Designing a nanobody against Gll0323

The target is the Gll0323 protein from Gloeobacter: MLTVDEQKHPIYYLLFDGTPTAQDTEAHLASWERWLSEGESFGVIQRQVGVEAGEGKPPKEGHKLEVDFFRRNRPRIAGLCFGVAVVLDSEAMLDKWQPLAAKAIENMVGCTGRAFGTVAEAVQWLEERQIAAPPIEAAPGEHR

The starting nanobody, numbered sequentially along its chain, is: EVQLVESGGGLVQAGGSLRLSCVASGIDSDDFFFAWYRQPPGNERDWVATIIDDYTVYADSVKGRFTVSRDNAKNTLYLQMNSLEPEDTATYYCWDEFNGIWGQGTLVTVSS

Co-folded model of the target and the binder:
């Protein structure tokens, strides 16, 4: 099940609870398309819970749709997404994947990425990146 | 058309070594994002190792014994397996993360 929380605009929160379904993949990509279409810079926090310990299973149906979407949209993502933070809830997961996470996010999504052990750290990092990002011209009347 | 072909599997005694190859053809991207998986008899496919460009990470069960490398000129991914144990018996698969493609697998049997 995917939960999308946009309350801390322009930092968006994605929570995947358990193994993603085809519907979760559709909602995930629809959210990215909406954020990219708005034309304002944004950051993303992605967190996975409810998956059993050990290595994740190989992706199946949803994987190609995600890869195709992110490859097709790399220029838009590079221009608008100031970062993707992945939250890894266990120390073991963080130790294993943190050195790889930035490269994986850059290769698959096309923006700066980093892994964290807590949501609070992820938020702080993204807020720092938001401040450092160049201003983007806003549509009239939508941002002040 | 993207294809992955694994080779180098076979029968080996415990404590022995094998080197698996995965030859990629039809690749039209400069990104190098691959993984090795293995499927023990009667079990699901388990992750073994991942390589992105020159950065590698390993499952705990193989760390220190297995090494992933690549040959850019040949579009070939290698898995060097040392100090093999009977629990390493599995069909080994190469996975191209960027194209979402599996190889057909190569069988490794480790005997006591």
């Amino acid at each position: 099940m995917l939960t999308v929380d946009e309350q801390k605009h322009p930092i968006y929160y994605l929570l995947f609870d358990g193994t993603p379904t085809a519907q979760d993949t559709e909602a995930h990509l629809a959210s990215w398309e909406r954020w990219l279409s708005e034309g304002e810079s944004f950051g993303v926090i992605q967190r996975q819970v409810g998956v059993e310990a050990g290595e994740g299973k190989p992706p199946k149906e949803g994987h190609k749709l995600e890869v195709d979407f992110f490859r097709r949209n790399r220029p838009r993502i590079a221009g608008l997404c100031f970062g993707v933070a992945v939250v890894l809830d266990s120390e073991a997961m963080l130790d294993k994947w943190q050195p790889l996470a930035a490269k994986a996010i850059e290769n698959m999504v096309g923006c700066t990425g980093r892994a964290f052990g807590t949501v609070a750290e992820a938020v702080q990092w993204l807020e720092e990146r938001q401040i450092a990002a160049p201003p983007i011209e806003a549509a009239p009347g939508e941002h002040r | 058309e993207v294809q992955l072909v694994e080779s180098g599997g076979g029968l080996v005694q415990a404590g022995g070594s094998l080197r698996l190859s995965c030859v990629a053809s039809g690749i039209d991207s400069d990104d190098f994002f691959f993984a090795w998986y293995r499927q023990p008899p009667g079990n699901e496919r388990d992750w073994v190792a991942t390589i992105i460009d020159d950065y590698t990470v390993y499952a705990d069960s193989v760390k220190g014994r297995f090494t992933v490398s690549r040959d850019n000129a040949k579009n070939t991914l290698y898995l060097q397996m040392n100090s093999l144990e009977p629990e390493d018996t599995a069909t080994y698969y190469c996975w191209d993360e960027f194209n979402g493609i599996w190889g057909q697998g190569t069988l490794v049997t480790v005997s006591s």

Nothing here has been tested experimentally: structures and outcomes alike are model-based predictions.

The first candidate, Y55E/V57A in the binder's CDR2, ranks better than the start. The new glutamate keeps the tyrosine's contacts with the target's L100 and K103 and adds P99, while the smaller alanine gives up target K96 but stays against W97 and L100. An acid may suit the neighborhood of K103, and alanine may let the binder settle closer, though neither replacement is tested alone. Both are carried forward as the running best.

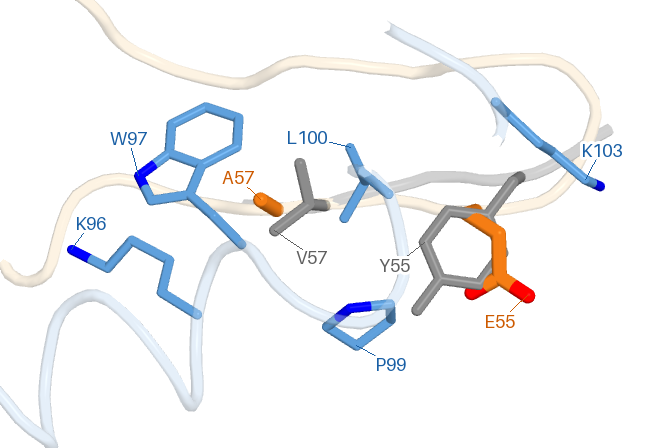
Y55E/V57A beside target K96, W97, P99, L100 and K103, with old side chains gray, new ones orange and target residues blue. In every panel, a dashed line is a polar contact in that particular model; the discussion ignores those that don't recur across predictions.

With D31K/T50N, predicted binding is reduced. In CDR1, D31 forms a salt bridge with the target's R74, and lysine puts a like charge there instead. In CDR2, T50 rests on target W97 and L100, but the more polar asparagine keeps only W97. Either change could be costly, and neither is kept.

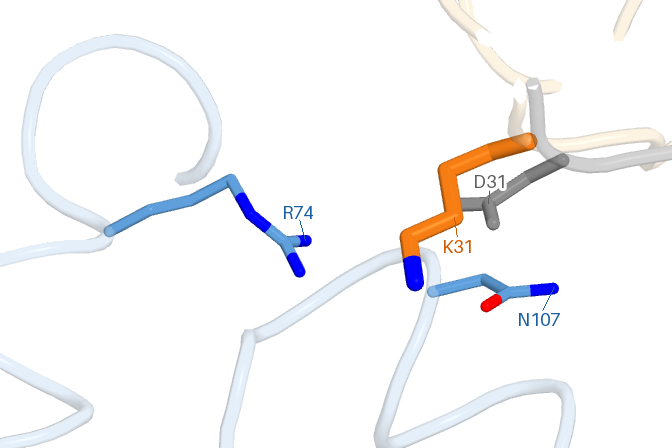
D31K near target R74 and N107.

F33D/F98Y ranks far worse, and no reliable bound arrangement emerges. In the running best, F33 in CDR1 covers the target's A104 and M108, while F98 in CDR3 lies against R71 and N107. A charge on that nonpolar patch is a plausible culprit, but the tyrosine's extra hydroxyl cannot be cleared of blame.

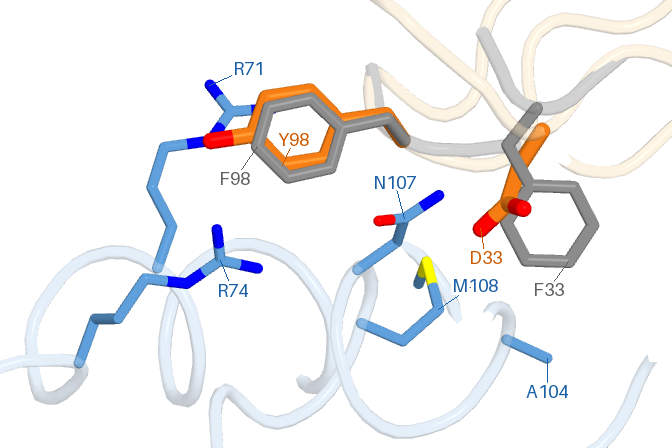
F33D/F98Y laid onto the earlier design's pose, near target R71, R74, A104, N107 and M108.

The pair F33L/A59I ranks worse than the running best. Leucine reaches the same target residues as phenylalanine, A104 and M108, and isoleucine only grazes target K96 from a position that had no lasting contact. The binder's A57 also loses target W97. These modest shifts do not clearly explain the result.

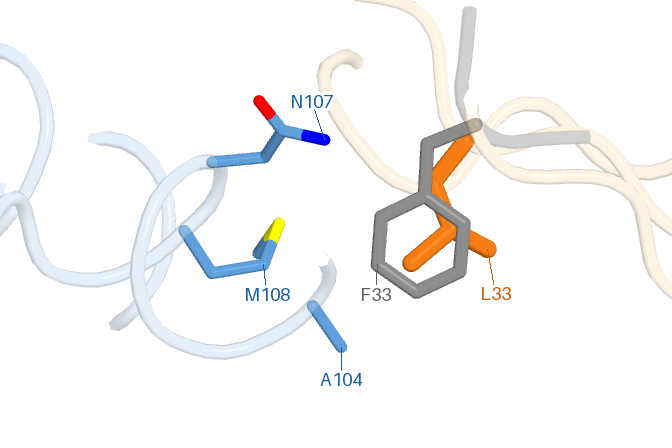
F33L beside target A104, N107 and M108.

A57K on its own leaves predicted binding greatly reduced. The lysine gains a hydrogen bond to the backbone of the target's K96 and still meets L100, but it loses W97. Other binder residues let go too: W47 of target K96, T50 of W97 and D53 of K103. A long, positive side chain probably fits poorly in this close-packed spot beside a target lysine, and the hydrogen bond does not compensate.

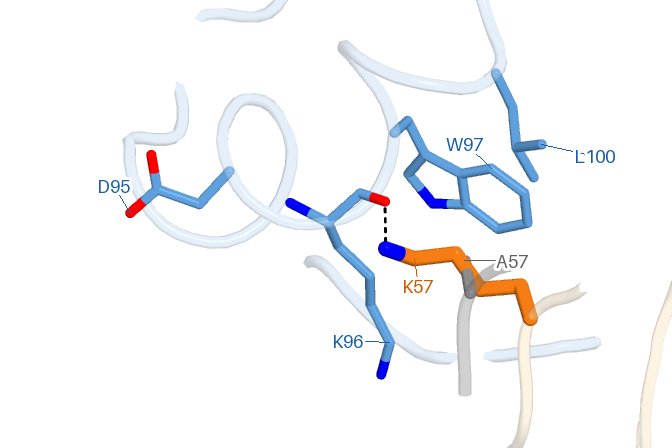
A57K among target D95, K96, W97 and L100.

For D31E/G100V, predicted binding is improved. Glutamate preserves the aspartate's salt bridge with the target's R74 and its contact with N107. The clearer change is in CDR3, where glycine hardly reached target H63 and valine now sits against H63, K64 and V67. Filling that helical surface may outweigh the loss of a hydrogen bond from binder N99 to target R71, though the credit belongs to the pair. Both join the running best.

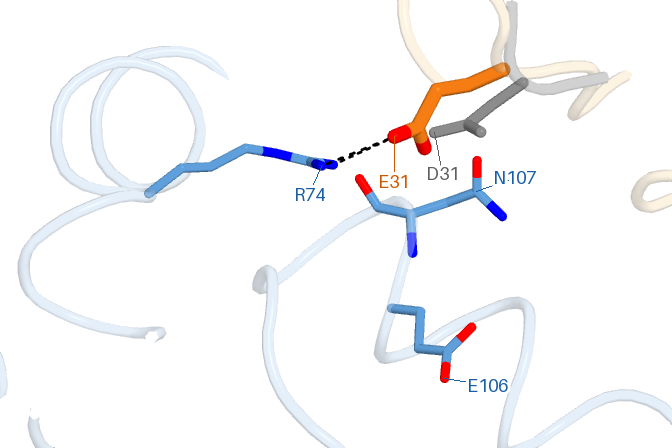
D31E near target R74, E106 and N107.

Next comes F98M, which ranks better. Methionine keeps the backbone hydrogen bond to the target's R71 and the contact with N107, but trades packing against R71 for packing against M108, which binder F33 no longer touches. Meanwhile, binder E31 gains a salt bridge with R71. The slimmer, flexible side chain may fit the helix better while freeing the arginine to meet the acid. This candidate becomes the running best.

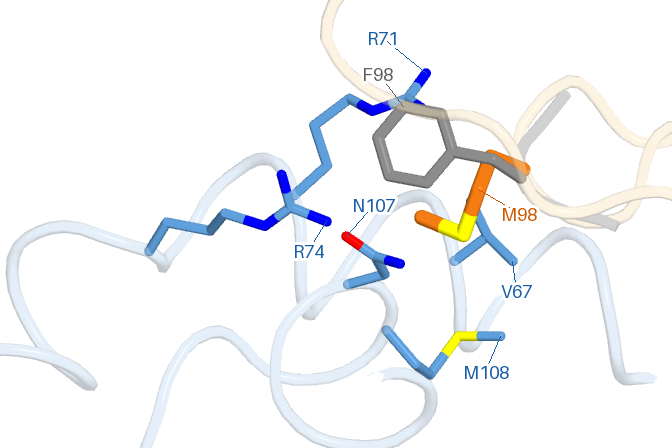
F98M among target V67, R71, R74, N107 and M108.

After I52V in CDR2, predicted binding is essentially unchanged. Valine touches the target's L100, K103 and A104 just as isoleucine does, so the extra carbon seems to matter little. The running best keeps isoleucine.

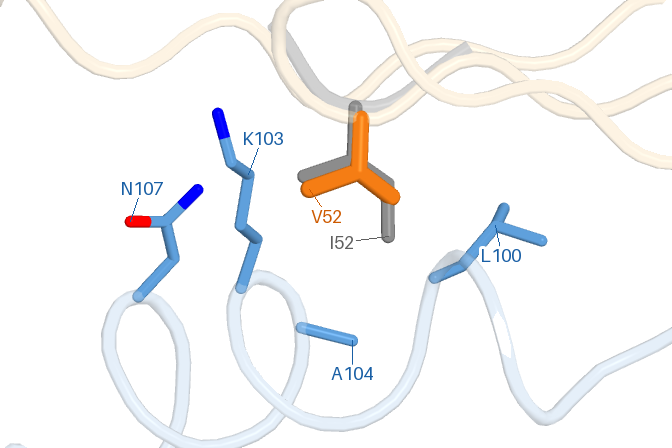
I52V against target L100, K103, A104 and N107.

D28N/I52V ranks about level with the running best. Valine again holds the same contacts, and binder position 28 in CDR1 has no persistent contact with the target as either acid or amide. Neither replacement is adopted.

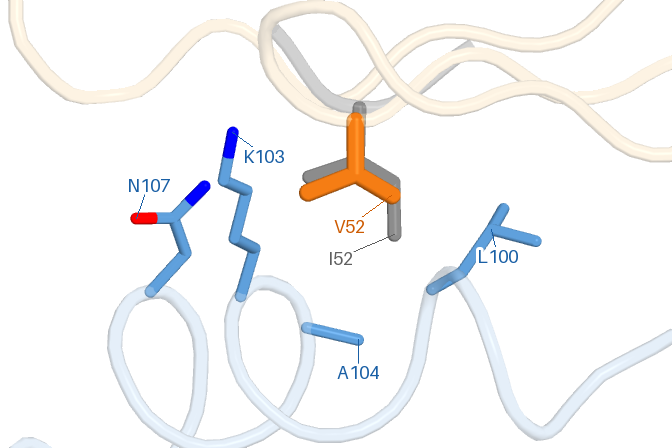
I52V, from the D28N/I52V candidate, beside target L100, K103, A104 and N107.

The candidate F33H/T50R ranks far worse and yields no dependable model of the complex. F33 had been resting on the target's A104, and T50 on W97 and L100. Histidine makes the first site more polar, and arginine brings bulk and charge to the second. Both look ill suited to nonpolar partners, but their effects cannot be separated.

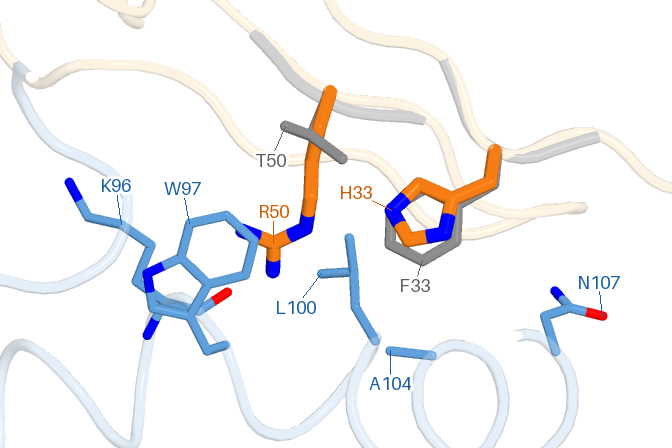
F33H/T50R laid onto the earlier design's pose, near target K96, W97, L100, A104 and N107.

Predicted binding is sharply reduced by W95V in CDR3. The tryptophan spans the target's P59, in a loop, and H63, in a helix, whereas valine holds on to neither. Binder E97 also loses its packing and backbone hydrogen bond with H63, and E31 loses its salt bridge to target R71. New contacts from binder F33 and R45 do not make up for this, suggesting that the large ring steadies the surrounding interface.

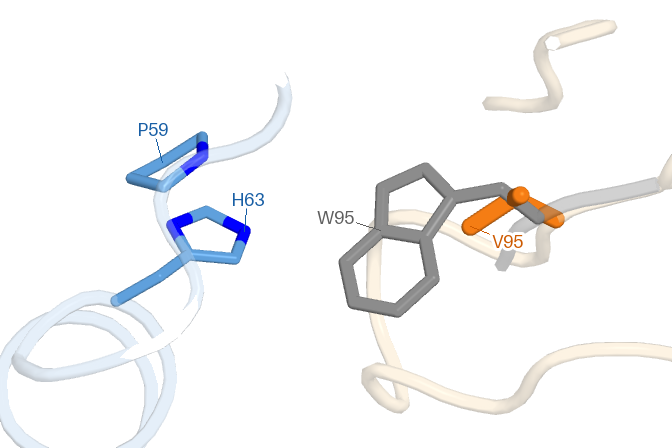
W95V beside target P59 and H63.

Tried alone, D28N leaves predicted binding about unchanged. Neither side chain engages the target consistently, which probably explains why removing the charge matters so little. Binder R45 picks up target P58 without evident benefit, and the running best stands.

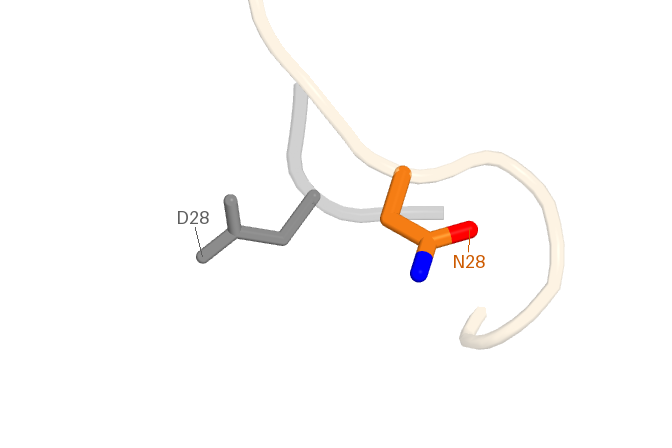
D28N, with no target residue close enough to be drawn.

T50D/D54N ranks far worse, and the nanobody is modelled in a different pose. Binder position 50 leaves the target's W97 and L100 and merely brushes N107, while position 54 loses its salt bridge with K103. The pair adds a charge at a nonpolar contact and removes one that had a partner, and either could upset the original arrangement.

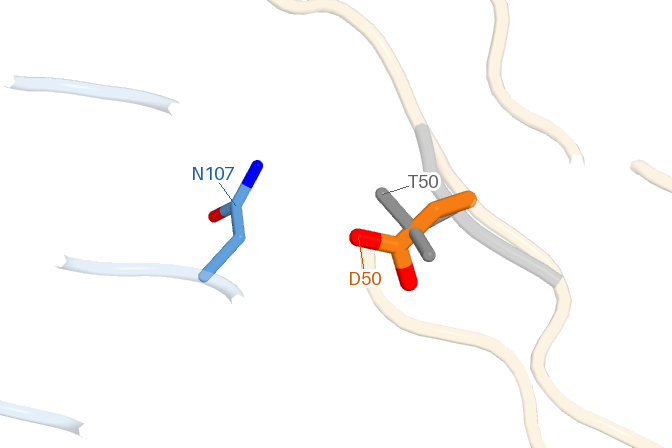
T50D near target N107, with the old binder laid onto the new pose.

With I52Y alone, predicted binding is greatly reduced, and the nanobody has no convincing placement. Isoleucine and valine both nestle against the target's L100, K103 and A104, so the likely problem is that tyrosine's ring is too large for the space along this helix.

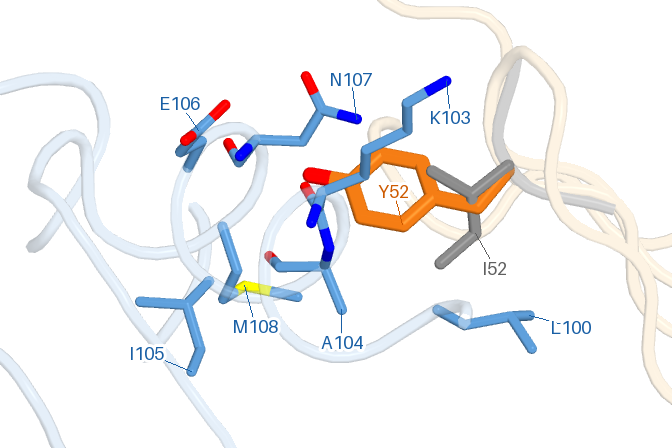
I52Y laid onto the earlier design's pose, beside target L100 and K103 through M108.

The combination E31D/W95S ranks far worse. Serine loses the tryptophan's hold on the target's P59 and H63, and binder E97 again loses its backbone hydrogen bond to H63. Aspartate makes neither of the glutamate's salt bridges, to target R71 and R74, and only skims N107. Since aspartate did reach R74 in earlier designs, and W95V was very damaging alone, the missing tryptophan is the likelier main cause.

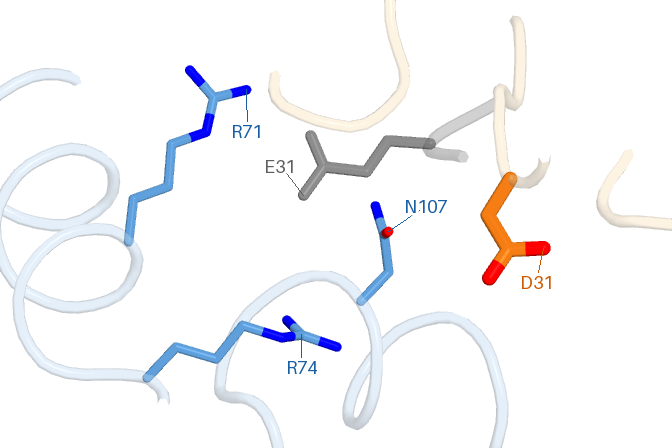
E31D near target R71, R74 and N107.

D53Y/Y58L in CDR2 also ranks far worse, with no trustworthy pose to inspect. D53 had lain against the target's K103, while Y58 made only glancing contact with K96. Swapping a small acid for a bulky ring beside a lysine may be harmful, but Y58 could also help support the binder's own structure.

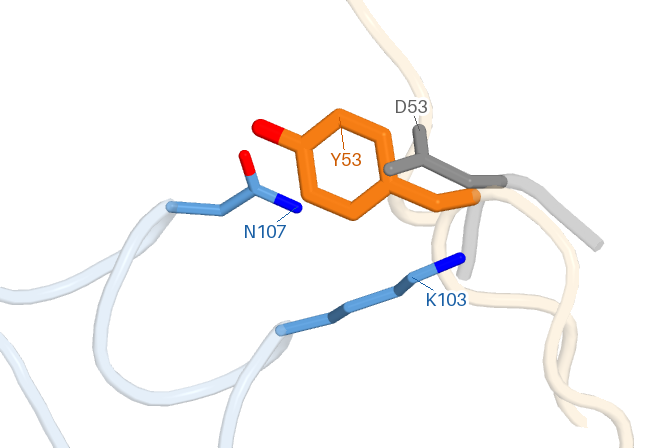
D53Y laid onto the earlier design's pose, near target K103 and N107.

For T50I/I52Y, predicted binding is greatly reduced, and the bound arrangement is uncertain. Both replacements enlarge side chains that sit on the target's L100, with T50 also meeting W97 and I52 meeting K103 and A104. I52Y does similar damage alone, so this says little about isoleucine at position 50.

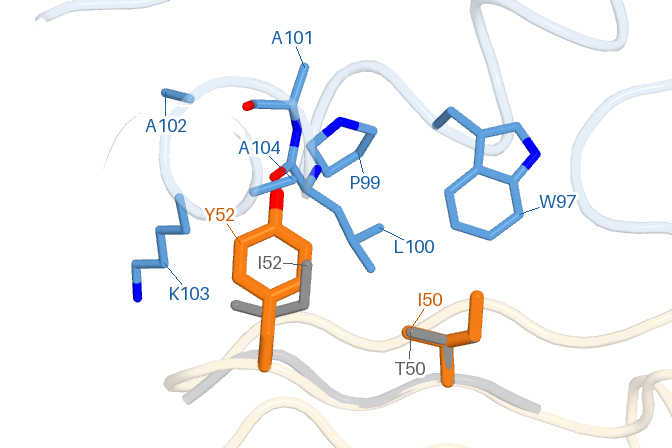
T50I/I52Y laid onto the earlier design's pose, beside target W97 and P99 through A104.

The best design overall carries D31E/Y55E/V57A/F98M/G100V. It ranks far better than the start and has a confidently predicted interface. Its sequence is: EVQLVESGGGLVQAGGSLRLSCVASGIDSDEFFFAWYRQPPGNERDWVATIIDDETAYADSVKGRFTVSRDNAKNTLYLQMNSLEPEDTATYYCWDEMNVIWGQGTLVTVSS

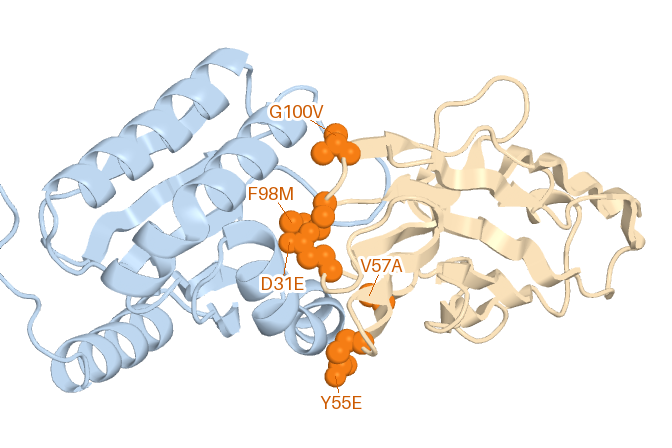
The whole final complex, with the target pale blue, the binder pale orange and side chains that differ from the start as orange spheres.

Against this target, the predictions favor compact side chains facing the helical surface formed by its W97, L100 and A104: threonine at binder position 50, isoleucine or valine at 52, and alanine at 57. They favor a large ring at binder position 95 to span target P59 and H63, supported by binder E97, which hydrogen bonds to H63, and V100, which covers H63, K64 and V67. Methionine is preferred to phenylalanine at binder position 98, against target N107 and M108, while F33 remains on A104. The framework's Y37, W47 and W102 contact the target's loop from G54 to P59, though they were never varied.

Around this packing, the best model sets binder acids against the target's positive charges: E31 with R71 and R74, D54 with K103, and D60 with K96. Binder position 28 appears indifferent to acid or amide. The clearest things to avoid, each predicted to be very costly alone, are tyrosine at binder position 52, lysine at 57 and shrinking W95 to valine. With less certainty, since they were only tried in pairs, the predictions also argue against a positive charge at binder position 31, polar residues at 33, charges at 50 and removing the acids at 53 and 54.